Client: What is the target?

Consultant: A HIT (histidine triad) family protein from Sulfobacillus, possibly just one domain of it.

Client: Here are the starting sequences. Where is the site?

Target: MGSVFSQIVNGELPSFRIQENERFLAFLDIRPVRPGHTLIVPKEEVDHFFDLDEELLQEILIFAKPVSQALKKVTGCERVAAVVAGFDVPHAHLHLIPAFSMSDLDLRQGNSTNPDALRDMAGKIRQAL

Starting binder, a 63-residue minibinder: MISEKMKEYGKEVKKLYDKYVKKGDEDKLLEITFKFMKEKGLFEKVPPSEIMIAFLYIMAEAL

Predicted structure:
């Protein structure tokens, strides 16, 4: 049975999309720790991130690189933090968080937002790719 | 567990979505789902780490 992230990948569910290739999709988290908080998912459904095969493990960071550069440009963050956790969805995903301090690495610190703000942020990130 | 609760909420969102917008208007589905979750207090009741999956389950049922 496919995860909800697979439904985003397959175009069955909408999302605030940033970037896509044949193996990966990047879209905004709707409860961001900081504006621009992005999720990168492999299109192949694998539960645990480190159970991804070696090719996917190599390629996900390569896919993430231009996304992280765009996030830094748009948000002015000190660092783009990369976080793997995966307690919520049984579909491997990488968090990219525009971080200004260590407290920005706490996924429990999600903030409220709205569709207009997310749409605007996704557009800005896409333009900076 | 969370998926079952969110599916019931998705049925309510479906009624709102079908009533006011053409089927397949993804921007409107996102907006209605956000508004519904806010009005039901789900952003406060659902653990922050589960908000994304709750949102997606509600939309999946509404489609």
């Amino acid at each position: 049975m496919g995860s909800v992230f697979s439904q985003i990948v397959n175009g069955e569910l909408p999302s605030f999309r940033i970037q896509e290739n044949e193996r990966f999709l990047a879209f905004l988290d709707i409860r961001p720790v900081r504006p621009g908080h992005t999720l990168i998912v492999p299109k192949e459904e694998v539960d645990h991130f480190f159970d991804l095969d070696e090719e996917l493990l190599q390629e996900i960071l390569i896919f993430a690189k231009p996304v992280s550069q765009a996030l830094k440009k748009v948000t002015g963050c000190e660092r783009v933090a990369a976080v793997v956790a995966g307690f919520d969805v049984p579909h491997a995903h990488l968090h990219l968080i525009p971080a200004f301090s260590m407290s920005d690495l706490d996924l429990r610190q999600g903030n409220s937002t709205n569709p207009d703000a997310l749409r605007d942020m996704a557009g800005k990130i896409r333009q900076a790719l | 567990m969370i998926s079952e609760k969110m599916k019931e909420y998705g049925k309510e969102v479906k009624k709102l979505y079908d009533k006011y917008v053409k089927k397949g208007d993804e921007d409107k589905l996102l907006e209605i789902t956000f508004k519904f979750m806010k009005e039901k207090g789900l952003f406060e009741k659902v653990p922050p780490s589960e908000i994304m999956i709750a949102f997606l389950y509600i939309m999946a049922e509404a489609l």

Consultant: The binder's second and third helices cover a largely nonpolar patch that includes target V4, F5, I8, L13, P14, F16, F27 and I30, bordered by target R31, R108 and R119. All structures and outcomes here are computed, and none is a laboratory measurement. Each mutant is compared with the baseline, the best design so far.

Client: What is the expected affinity change for the binder mutant L30R?

Consultant: A large predicted decrease. L30, in the second helix, rests against target P14 and F16, and with arginine no reliable binding mode emerges. A long, charged side chain probably suits those nonpolar rings poorly.

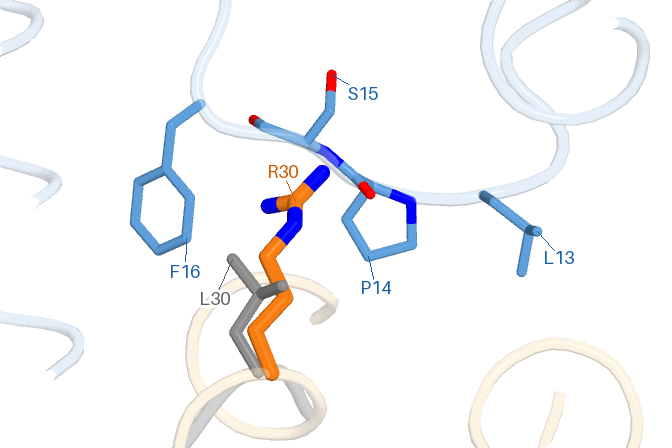
L30R laid onto the earlier design's pose near target P14 and F16, with the old side chain gray, the new one orange and target residues blue. Only one of the repeated predictions is pictured each time, with dashes for its possible hydrogen bonds; the discussion ignores those that don't recur across predictions.

Client: Does P48S leave binding intact?

Consultant: Yes, and it is predicted to improve it. Proline and serine both touch target R108 from the third helix, so the contacts don't explain the gain. Serine may let the backbone settle more comfortably. P48S joins the baseline.

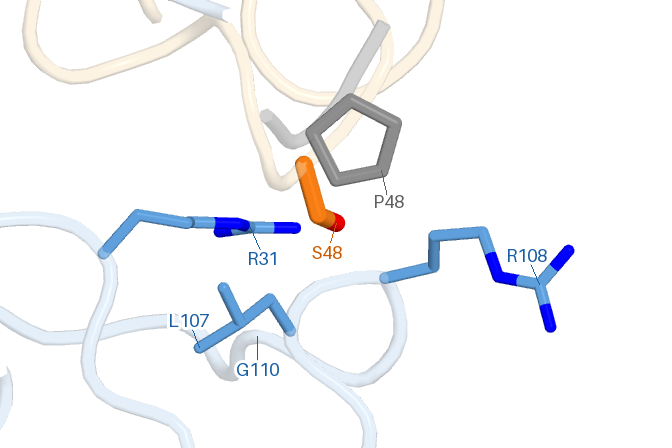
P48S with target R31, L107, R108 and G110.

Client: M59V: keep or toss, binding-wise?

Consultant: Toss; modelled binding worsens. Valine still meets target P14 from the third helix, but binder M52 loses target D29 and binder I53 loses target D88. The shorter, branched side chain may shift how the helix sits.

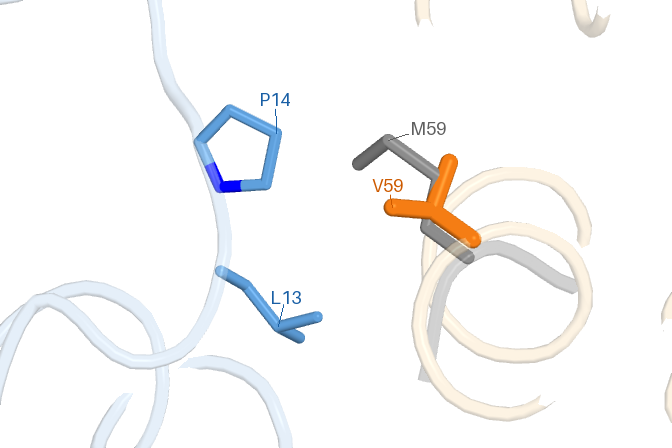
M59V with target L13 and P14.

Client: Where does the E31D and K45N mutant land relative to the baseline?

Consultant: Above it in the predictions, so both mutations carry forward. In the second helix, aspartate keeps glutamate's salt bridge to target R119, gives up target P115, and no longer sits close to the like charge of target D116. Binder D27 also gains packing against that arginine. Loop position 45 has no lasting target contact either way. Reduced repulsion is plausible, but neither mutation can be credited alone.

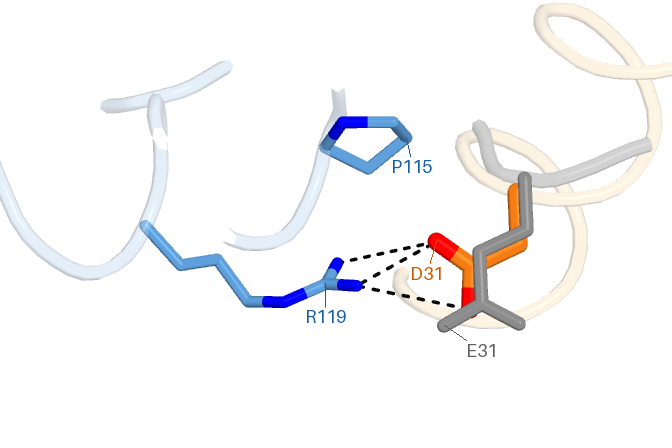
E31D with target P115 and R119.

Client: Should E26M with F43V go into the affinity-maturation round?

Consultant: No; the pair is predicted to undermine binding severely. In the baseline, second-helix E26 touches target P14, and the backbone of loop residue F43 hydrogen-bonds to target R31. The mutant has no dependable placement. Losing the charge or the aromatic ring could be responsible.

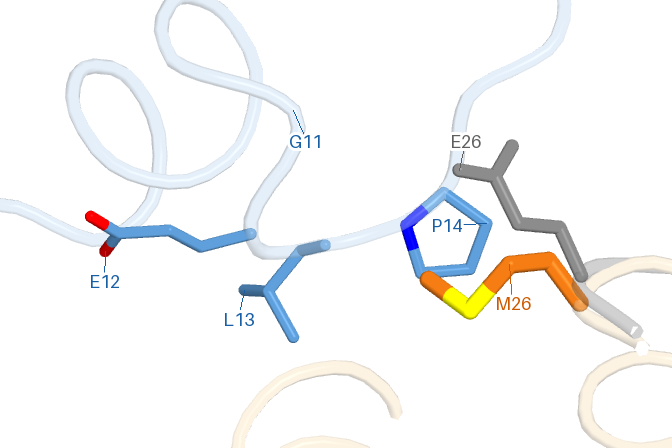
E26M with target G11, E12, L13 and P14.

Client: I only have budget for mutants that improve binding. Does L56D qualify?

Consultant: It doesn't; predicted binding drops sharply. L56, in the third helix, nestles among target V4, F5 and I8. Aspartate yields no convincing complex, probably because burying a charge in that greasy cluster is costly.

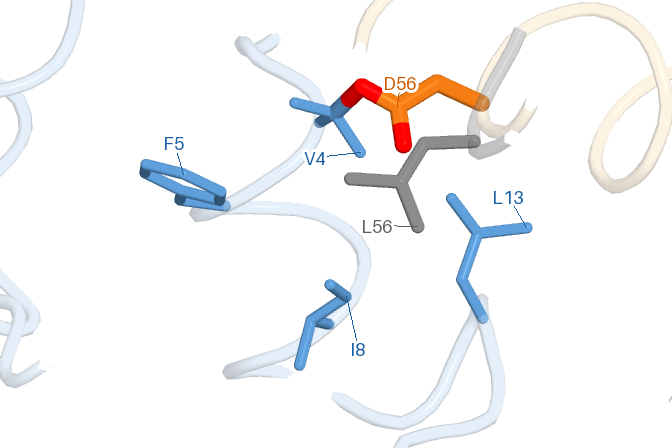
L56D with target V4, F5, I8 and L13.

Client: What affinity change is expected from M59V on the current baseline?

Consultant: A decrease, again. Valine touches target L13 as well as P14, and binder M52 trades target D29 for F5, while binder L29 loses target P14. New contacts don't compensate, suggesting that methionine's flexible reach fits better.

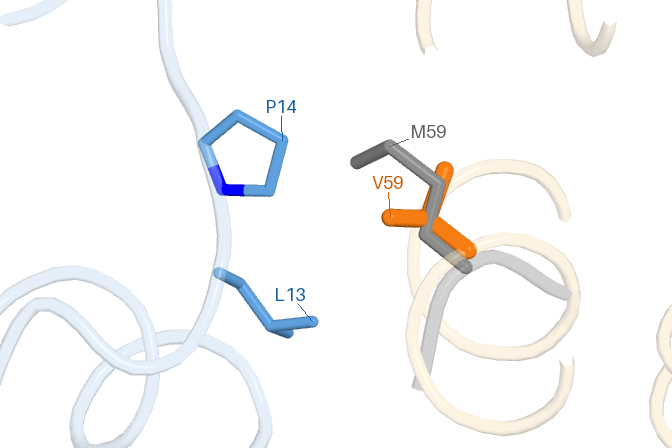
M59V with target L13 and P14.

Client: Does F43E with A60H leave binding intact?

Consultant: No, computed binding is badly impaired, with no trustworthy arrangement. Binder F43 lies beside target R31, and A60, in the third helix, sits against target L13. Glutamate might seem a natural partner for arginine, but it removes a ring, while histidine adds polar bulk. Either could be at fault.

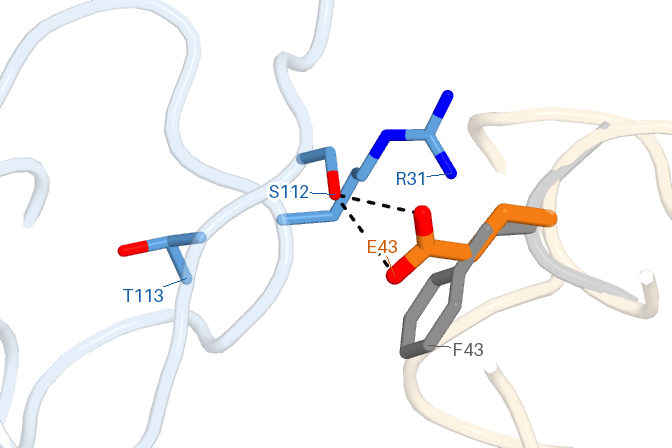
F43E with target R31, S112 and T113.

Client: E26R: keep or toss?

Consultant: Either. Predicted binding is about the same, and the baseline keeps glutamate. Arginine exchanges contact with target P14 for a hydrogen bond to the backbone of target E12. Tolerance of a charge reversal suggests that the negative charge here is dispensable.

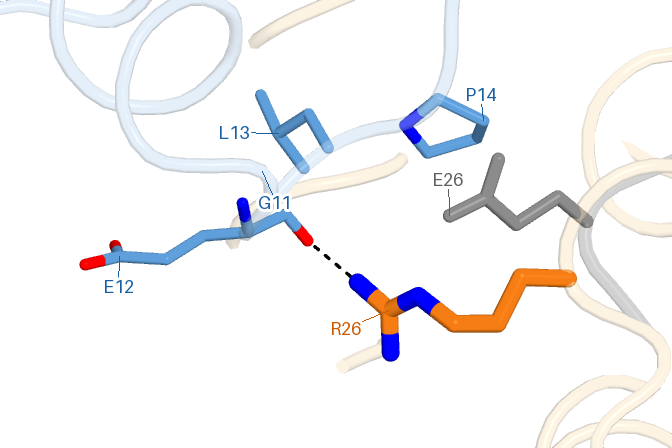
E26R with target G11, E12, L13 and P14.

Client: Where does L30V land against the baseline?

Consultant: On par in the predictions, so leucine stays. Valine retains target P14 and F16 and adds P115. Given the arginine result, nonpolar character seems to matter more here than exact shape.

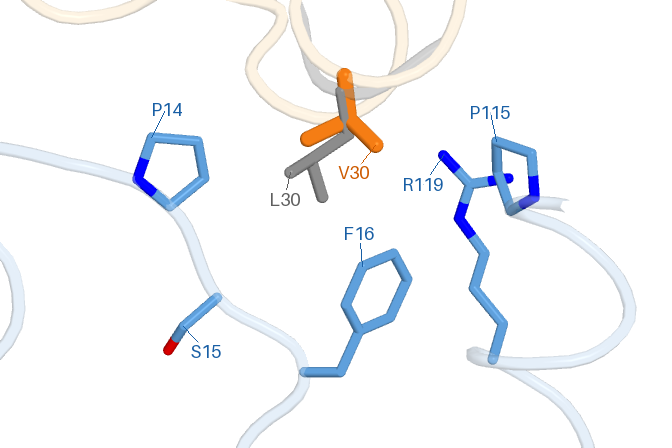
L30V with target P14, S15, F16, P115 and R119.

Client: Should L30R with M52F go into affinity maturation?

Consultant: No; predicted binding falls steeply, and no credible complex remains. Binder L30 normally covers target P14 and F16, while M52, in the third helix, lies on target F27, D29 and I30. L30R was already very damaging alone, so all we learn about phenylalanine is that it offers no rescue.

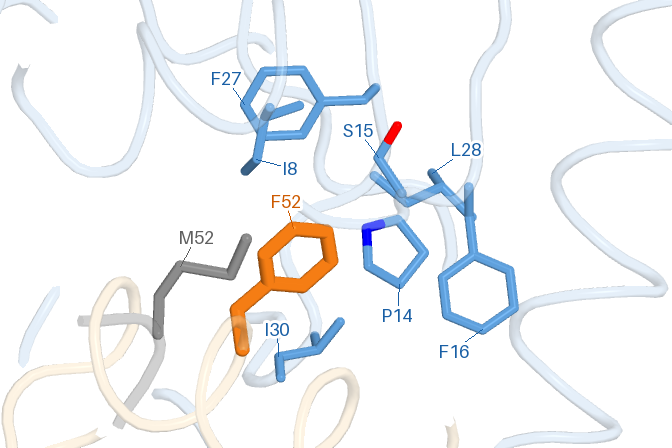
M52F with target residues including F16, F27, L28 and I30.

Client: Does M52N qualify for my budget?

Consultant: It doesn't; modelled binding goes down. Asparagine keeps target D29 and I30 and adds a hydrogen bond to the latter's backbone, but loses target F27. That bond apparently cannot replace methionine's nonpolar contact with the ring.

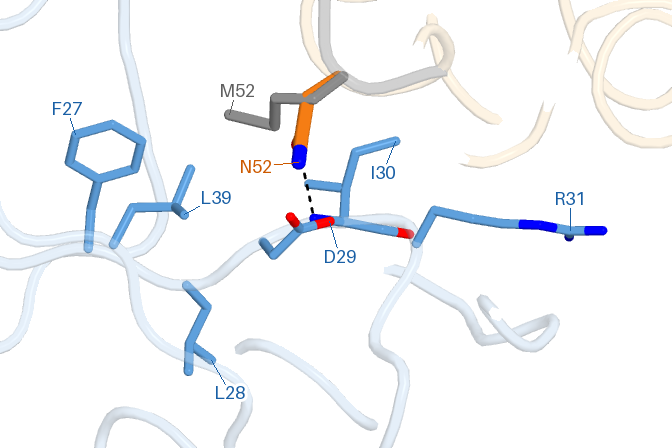
M52N with target residues including F27, D29 and I30.

Client: What is the expected affinity change for M59F?

Consultant: A large decrease. Methionine lies against target P14, whereas phenylalanine leaves the binder without a reliable position. Since valine also did worse, this spot may need a slender, flexible chain rather than just any hydrophobe.

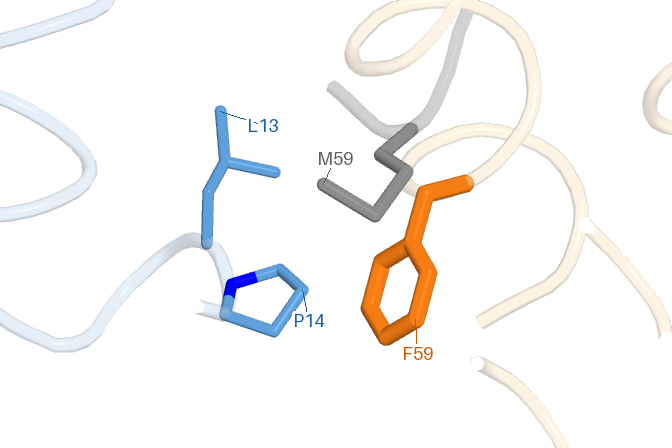
M59F with target L13 and P14.

Client: Does L29Q leave binding intact?

Consultant: Yes, and predicted binding improves, making this the baseline. Leucine in the second helix leans on target P14, which glutamine only grazes. The contacts offer no clear reason, though a polar residue may suit a partly exposed rim position.

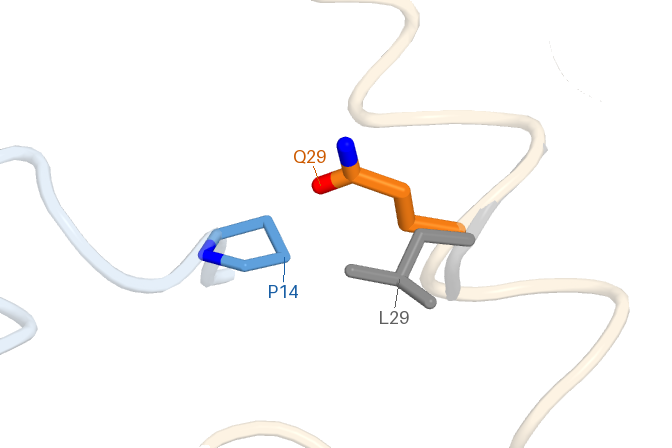
L29Q with target P14.

Client: F43V by itself: keep or toss?

Consultant: Toss; computed binding is far worse. The backbone hydrogen bond to target R31 survives, but the packing against that arginine goes, and new contacts elsewhere don't make up for it. The ring appears important, and its loss could account for the earlier double mutants at this position.

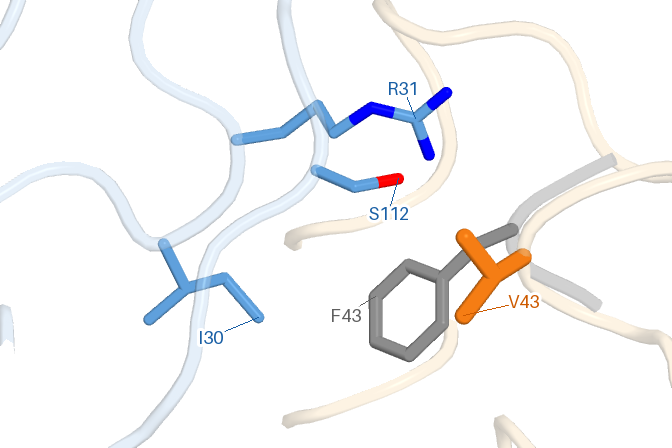
F43V with target I30, R31 and S112.

Client: Where does E26I with A60L land?

Consultant: Far below the baseline, as modelled. The new side chains still touch target P14 and L13, respectively. However, binder F34 loses target T113, binder M52 loses target D29, and binder D31 comes near the like-charged target D116. Extra bulk at 60 might displace the binder, but the two mutations aren't separated.

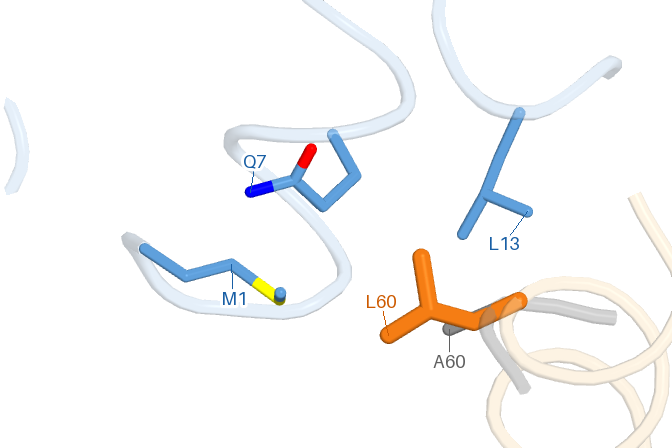
A60L with target M1, Q7 and L13.

Client: Should K22P with I53V go into affinity maturation?

Consultant: Optional; predicted binding seems unaffected, and the baseline stands. Loop position 22 makes no persistent target contact as lysine or proline. In the third helix, valine meets target V89 just as isoleucine does.

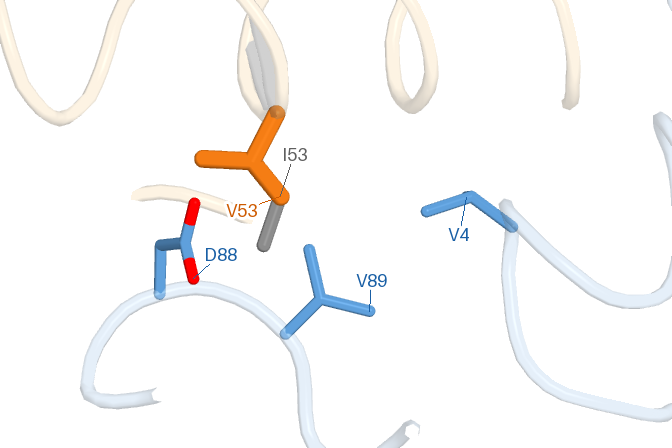
I53V with target V4, D88 and V89.

Client: Does I53V alone qualify for my budget?

Consultant: It doesn't; predicted binding is flat, so isoleucine stays. Contact with target V89 persists, suggesting that isoleucine's extra carbon contributes little.

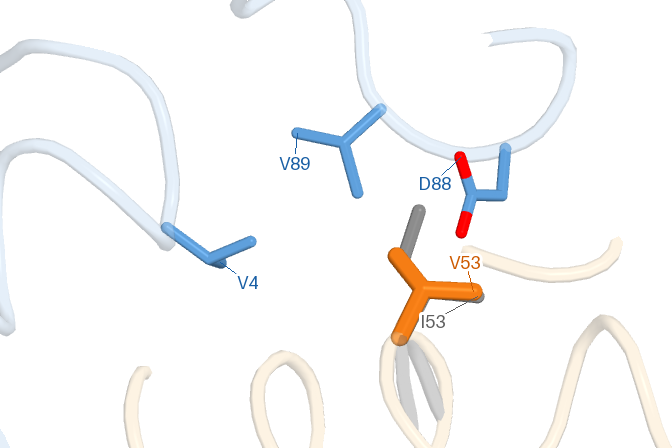
I53V with target V4, D88 and V89.

Client: Which design is best overall?

Consultant: The one carrying L29Q, E31D, K45N and P48S. It is predicted to bind far better than the starting design, with a confidently modelled interface.

Final binder: MISEKMKEYGKEVKKLYDKYVKKGDEDKQLDITFKFMKEKGLFENVPSSEIMIAFLYIMAEAL

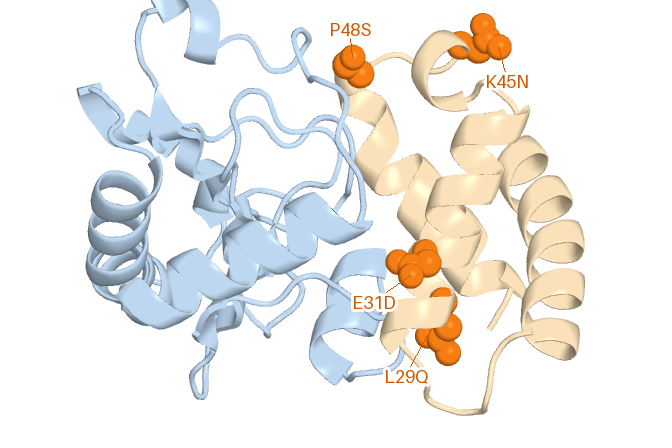
The whole final complex, with the target pale blue, the binder pale orange and side chains that differ from the start as orange spheres.

Client: What does this target want from a binder?

Consultant: The predictions favor a closely fitted nonpolar core. That means binder L56 against target V4, F5, I8 and L13, leucine or valine at binder 30 against target P14 and F16, and methionines at binder 52 and 59, reaching target F27 and P14. They also favor aromatic binder F43 beside target R31, and accept isoleucine or valine at binder 53. Binder F34 and F55 both cover target I30, though neither was varied.

At the rim, they favor glutamine at binder 29 and serine at 48, and the best design has acids at 27 and 31 paired with target R119. Avoid charges at binder 30 and 56, a short polar residue at 52, branching or a ring at 59, and loss of the ring at 43. Keeping binder 60 small is prudent, although that evidence comes only from double mutants.